A Helical Minibinder Against Acetylcholine-Binding Protein

The starting design was a 72-residue minibinder that laid its second and third helices across strands and loops of the acetylcholine-binding protein of Lymnaea stagnalis.

Target: LDRADILYNIRQTSRPDVIPTQRDRPVAVSVSLKFINILEVNEITNEVDVVFWQQTTWSDRTLAWNSSHSPDQVSVPISSLWVPDLAAYNAISKPEVLTPQLARVVSDGEVLYMPSIRQRFSCDVSGVDTESGATCRIKIGSWTHHSREISVDPTTENSDDSEYFSQYSRFEILDVTQKKNSVTYSCCPEAYEDVEVSLNFRKKGRSEIL

Starting design: MTKKELLEILKKEAKDDDSIMKMIPLAIIFVYSNYDDEDEYEELYDELADLALNGATAKELFEYIKEFYEKR

Structure prediction before any mutation:
Amino acid sequence: LDRADILYNIRQTSRPDVIPTQRDRPVAVSVSLKFINILEVNEITNEVDVVFWQQTTWSDRTLAWNSSHSPDQVSVPISSLWVPDLAAYNAISKPEVLTPQLARVVSDGEVLYMPSIRQRFSCDVSGVDTESGATCRIKIGSWTHHSREISVDPTTENSDDSEYFSQYSRFEILDVTQKKNSVTYSCCPEAYEDVEVSLNFRKKGRSEIL
Amino acid sequence: MTKKELLEILKKEAKDDDSIMKMIPLAIIFVYSNYDDEDEYEELYDELADLALNGATAKELFEYIKEFYEKR
């Protein structure tokens, strides 16, 4: 198969509205955030305006193909794929996706979707002017799917929290941690999973602003 | 991150097509953040999307991104 054949087959067989569970197990979605900038902090309203890179992966075996004599990966518009309906629960604006909405599909059915997003959040910004900084917590999970349909997990890999963060930001990152939560709501018997990202950051001093 | 640092990162990533999904957002977000010019942002956005959809390798993407930034 060549690239065009693989793309054609994905379009003909994909079911973007059908969650690709396997053997009654939830789709395991891995999600992590890399912060690129903090554009604004409103200490009166407890709001932050953030640019971040959302690194998302999952498996959809219905997309797989034999790669023996074929490309091992293709880029696919996400409109042709099932994509997890992840939302930030404390968001106060729609996500503004800053990069093409393409995913990379691997021949074994792994899907990599890694948009850069600008979005505003409601979170505690007290302490942003102090040495220890503020800690804003962002919760990301499926809007409609409980834990038997979608599970979410952070990556566990240790990485430089500031690797992609703008050197021209008026803020600096002190630490980023990401952990999994599972919550059962009174309306519903199943739990809903989220990844809680704790962004610890502070204003730069005047001599540190570039 | 400077333009030179960006291009060095992308050159290293360009050795492996597994990195295409890292390269595209990094290149686009740099122009978004550092060039106050909506036309340049849209140009890079559209071209990288087209190249990726048409099967460009990581090396081909890097050569386009390098040329884009060297003109600017």

All structures and effects on binding here are computed estimates, plausible perhaps, but never measured.

The binder's second helix made most of the contacts. Its Lys22, Pro25 and Leu26 gathered around target Trp53, while its Ile29 rested on a hydrophobic patch of target Ile36, Val51 and Leu98. At either end, binder Asp18 and Tyr32 hydrogen-bonded to target Gln73 and Arg118, respectively. The third helix followed the target's Leu98–Pro100 loop and reached target Arg3.

1. P25A/I29D/A49G/N54D ranked far lower than the start. The binder could no longer be placed reliably. Its Pro25, Ile29 and Ala49 had all covered largely nonpolar surface, so shrinking or charging them may have cost too much packing, although no single swap could be blamed.

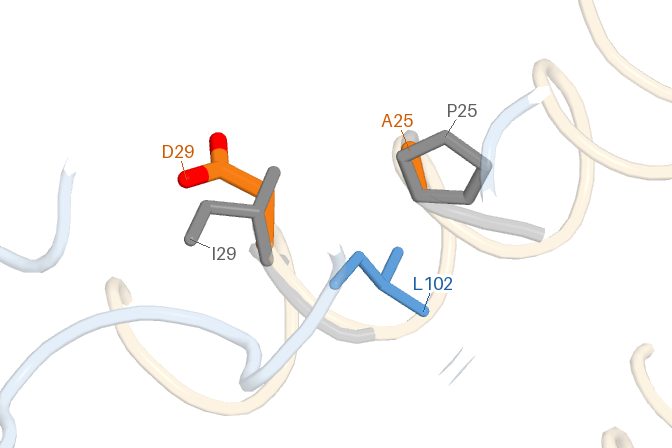
I29D and P25A near target Leu102, with the old binder laid onto the new pose; old side chains are gray, new ones orange and target residues blue. In every panel, a dashed line is a polar contact in that particular model; the discussion ignores those that don't recur across predictions.

2. M21L/K22L/Y45R/A49G was inferior to the start by the score. Binder Leu21 exchanged target Leu102 and Ala103 for Leu112 and Met114, and binder Leu22 added target Tyr164. However, binder Arg45 lacked the tyrosine's contact with target Leu98, and binder Gly49 only grazed target Pro100. The losses perhaps outweighed the gains.

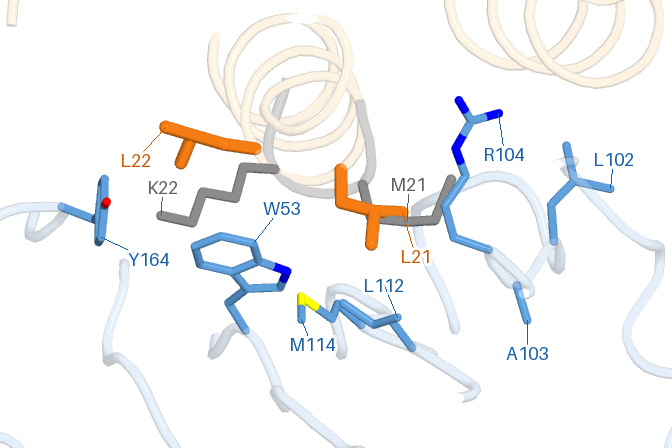
M21L and K22L with target Trp53, Leu102, Arg104, Leu112, Met114 and Tyr164.

3. A49G alone ranked about level with the start and was not kept. Removing the methyl group loosened the contact with target Pro100, while binder Met1 picked up target Tyr164 and Phe165. By itself, this swap seemed unable to explain the two preceding results.

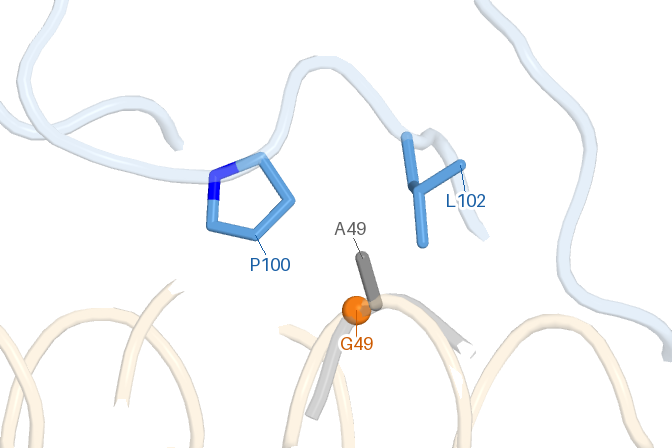
A49G beside target Pro100 and Leu102.

4. For I29D alone, the predicted effect relative to the start was negative. The aspartate still met target Ile36 and gained a hydrogen bond to target Ser116, but let go of target Val51 and Leu98. That bond probably did not repay the lost packing and the cost of partly burying a charge.

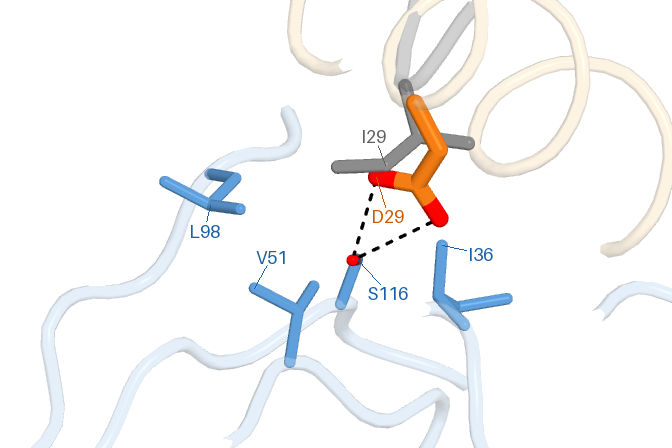
I29D among target Ile36, Val51, Leu98 and Ser116.

5. D17L was computed to be highly unfavorable against the start, leaving no dependable binding mode. Binder Asp17 had only brushed target Gln73 and Arg104, so direct contacts did not explain the drop. Longer-range attraction to the arginine was one possibility.

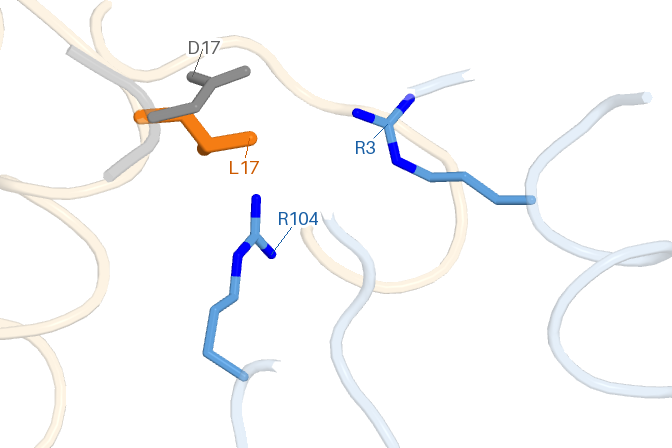
D17L with target Arg3 and Arg104.

6. I28M/A52V was far inferior to the start by the score, and its placement was uncertain. Binder Ile28 had fitted against target Thr99 and Pro100, while binder Ala52 had lain at the edge of target Ser75 and Leu102. Either the longer methionine or the bulkier valine may have disturbed this fit.

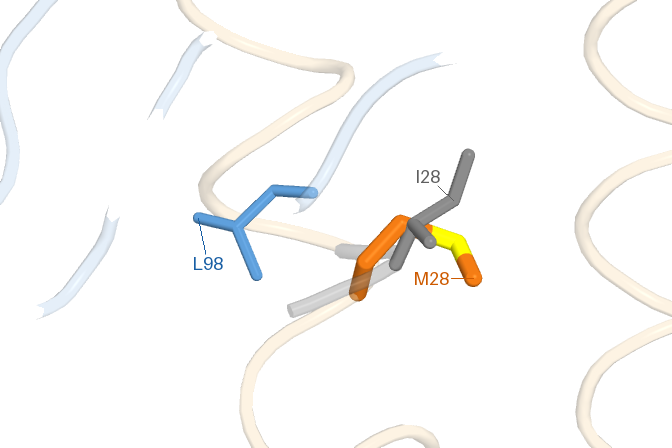
I28M near target Leu98, with the old binder laid onto the new pose.

7. L26M/I29D/Y45R/N54D ranked higher than the start and became the working design. Binder Met26 preserved contact with target Trp53 and Tyr164, and binder Asp29 now hydrogen-bonded to both Trp53 and Ser116 of the target. Binder Arg45 leaned only on target Pro100, while the backbone of binder Asp54 bonded to target Arg3. A better-satisfied carboxylate might explain why aspartate fared differently here than in design 4, but the gain belonged to the four swaps together.

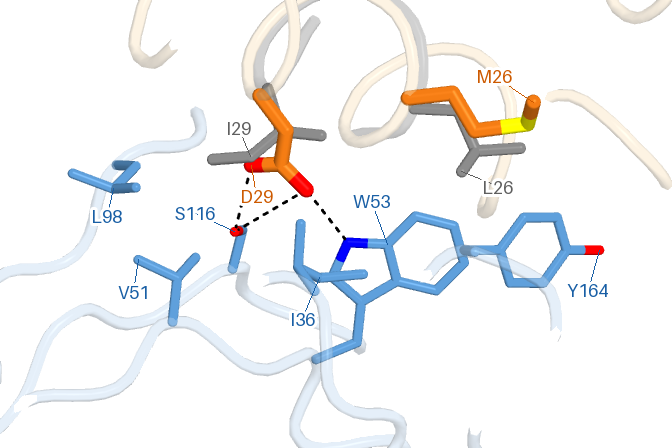
I29D and L26M with target Ile36, Trp53, Ser116 and Tyr164.

8. K22I/D29F had a strongly negative predicted effect on the working design. Binder Ile22 kept target Trp53 and added target Met114. Binder Phe29 lay against target Ile36, Trp53 and Ser116 but could not replace the aspartate's hydrogen bonds, and binder Ile28 slipped off target Pro100. A large ring may have suited these polar partners poorly, though the swaps were not tested separately.

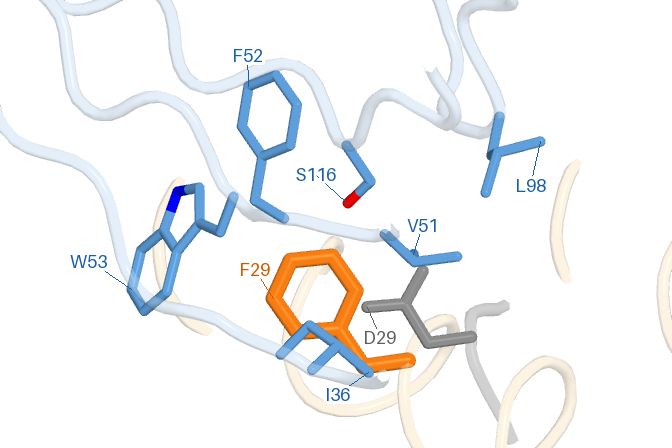
D29F among target Ile36, Val51, Trp53, Leu98 and Ser116.

9. E5K/P25A/E40L/A49G ranked far below the working design, and no trustworthy arrangement emerged. Binder Glu5 and Glu40 had made little or no contact, whereas binder Pro25 had touched target Trp53 and binder Ala49 target Pro100. Reduced packing or the loss of negative surface charge could have contributed.

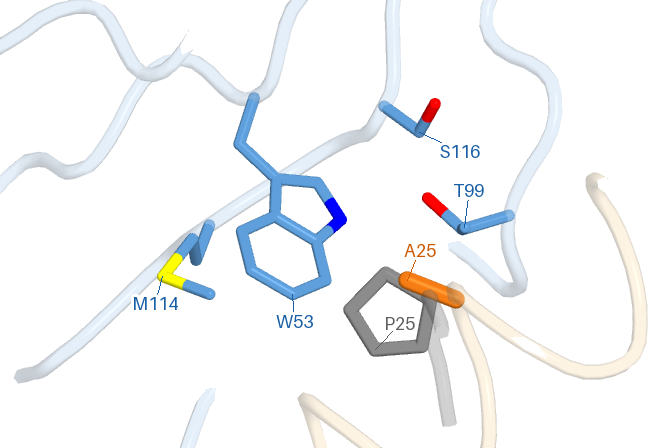
P25A with target Trp53, Thr99, Met114 and Ser116.

10. P25N was slightly superior to the working design by the score and was carried forward. The asparagine stayed against target Trp53 and added a hydrogen bond to the backbone of target Met114, which proline cannot donate. This plausibly supplied the small gain. Nearby, binder Lys22 gained packing with target Tyr164, while binder Met21 lost it with target Met114.

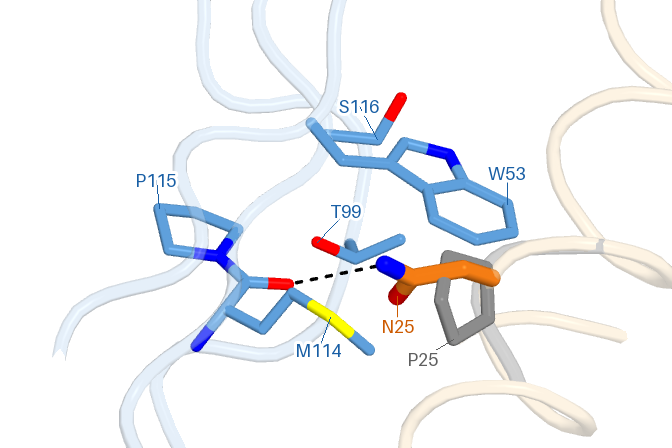
P25N beside target Trp53, Met114, Pro115 and Ser116.

11. K22L/S33L was computed to be favorable, and both swaps joined the working design. Binder Leu22 gave up the lysine's hydrogen bond to target Tyr164 but remained against that ring and target Trp53. Binder Leu33 lightly touched target Ile36, Asn37, Leu39 and Val51, where serine had made no lasting contact, and binder Tyr32 gained a hydrogen bond to target Glu96. Both leucines presumably suited their mostly nonpolar surroundings, but their shares were unresolved.

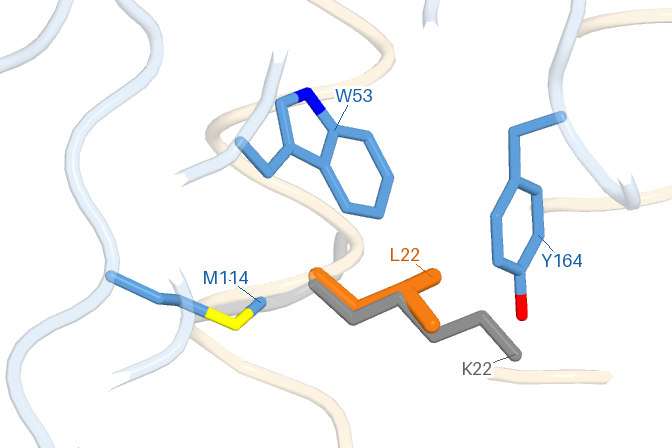
K22L with target Trp53, Met114 and Tyr164.

12. D18L/L53W ranked lower than the working design. Binder Leu18 forfeited the hydrogen bond to target Gln73. The binder's new tryptophan retained the leucine's contacts and added target Ser75, while binder Met26 parted from target Tyr164. The extra surface apparently failed to make up for these losses.

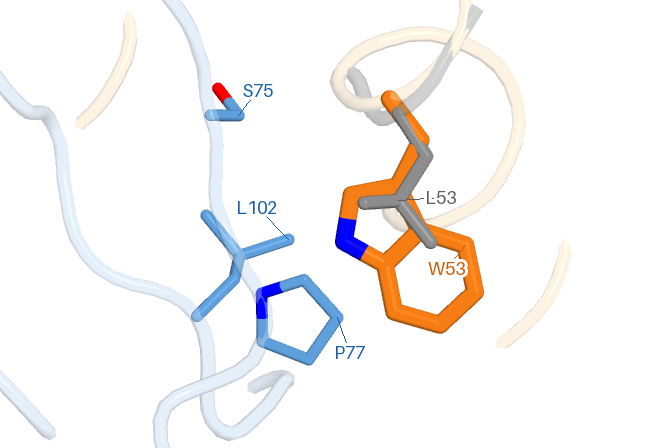
L53W against target Ser75, Pro77 and Leu102.

13. D18K/I28V/D29I/D54S was inferior to the working design by the score. Binder Lys18 lost the bond to target Gln73, and the shorter binder Val28 no longer reached target Pro100. Binder Ile29 recovered hydrophobic packing at the price of the hydrogen bonds to target Trp53 and Ser116, while binder Ser54 kept the backbone bond to target Arg3. Binder Asn25 and Met26 also came away from target Trp53, suggesting a looser fit around that ring.

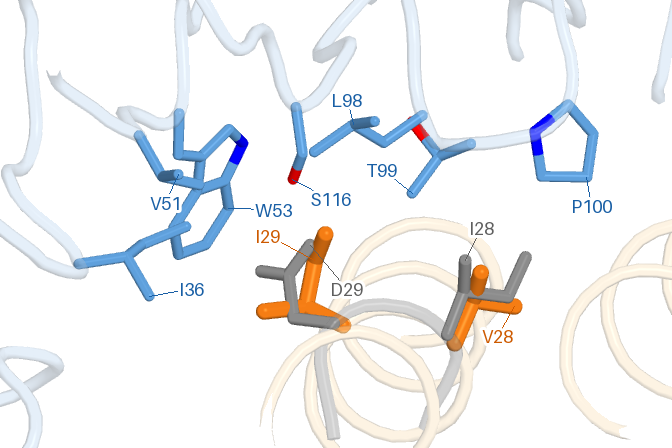
D29I and I28V with target Ile36, Trp53, Leu98, Thr99, Pro100 and Ser116.

14. The predicted effect of L53S was about neutral, and the working design stood unchanged. Serine gave up packing with target Pro77 and Leu102 but kept the backbone hydrogen bond to target Arg3. The leucine side chain therefore appeared to contribute little.

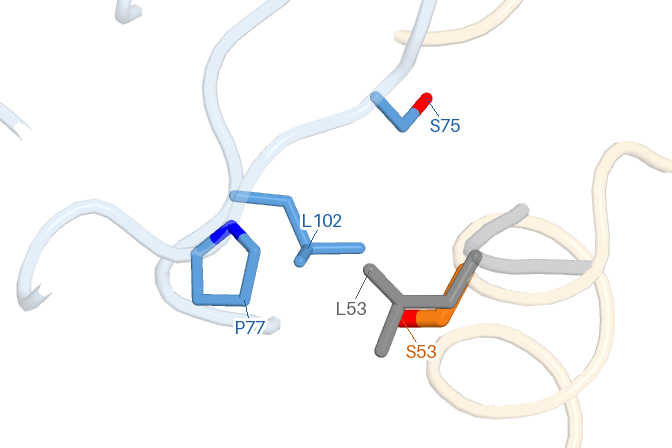
L53S near target Ser75, Pro77 and Leu102.

15. N25F was computed to be very unfavorable relative to the working design. The ring touched target Trp53, Thr99, Met114 and Pro115, but the hydrogen bond to the target backbone vanished. Binder Met21, Met26 and Tyr32 also lost contacts with target Arg104, Tyr164 and Glu96, respectively. Since proline had managed without that bond, bulk displacing the helix was the likelier cause.

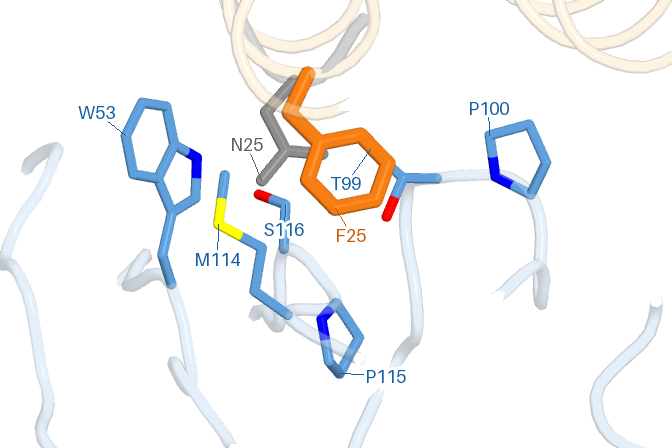
N25F among target Trp53, Thr99, Met114 and Pro115.

The best overall was design 11, which carried K22L/P25N/L26M/I29D/S33L/Y45R/N54D. It ranked far higher than the start, and its interface was predicted with confidence.

Final design: MTKKELLEILKKEAKDDDSIMLMINMAIDFVYLNYDDEDEYEELRDELADLALDGATAKELFEYIKEFYEKR

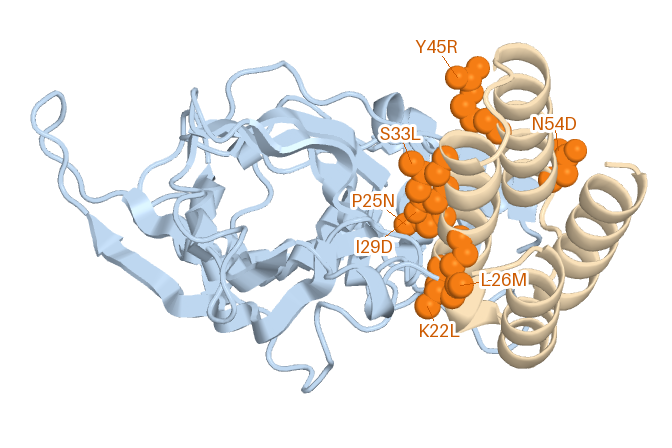
The whole final complex, with the target pale blue, the binder pale orange and side chains that differ from the start as orange spheres.

The predictions favored a helix centered on target Trp53. Binder positions 22 and 26 offered nonpolar side chains to that ring and target Tyr164, and position 25 did best with a compact hydrogen-bond donor facing the backbone of target Met114. Aspartate at binder position 29 belonged to the higher-ranking designs when it reached both Trp53 and Ser116 of the target, but was unfavorable as a lone swap. Around this center, the favored design held binder Ile24 and Ile28 against target Pro100, binder Asp18 on target Gln73, and binder Tyr32 between target Glu96 and Arg118. Binder positions 49 and 53 tolerated smaller residues. The predictions argued against leucine in place of binder Asp17, and against a bulky ring at binder position 25 or, less certainly, 29.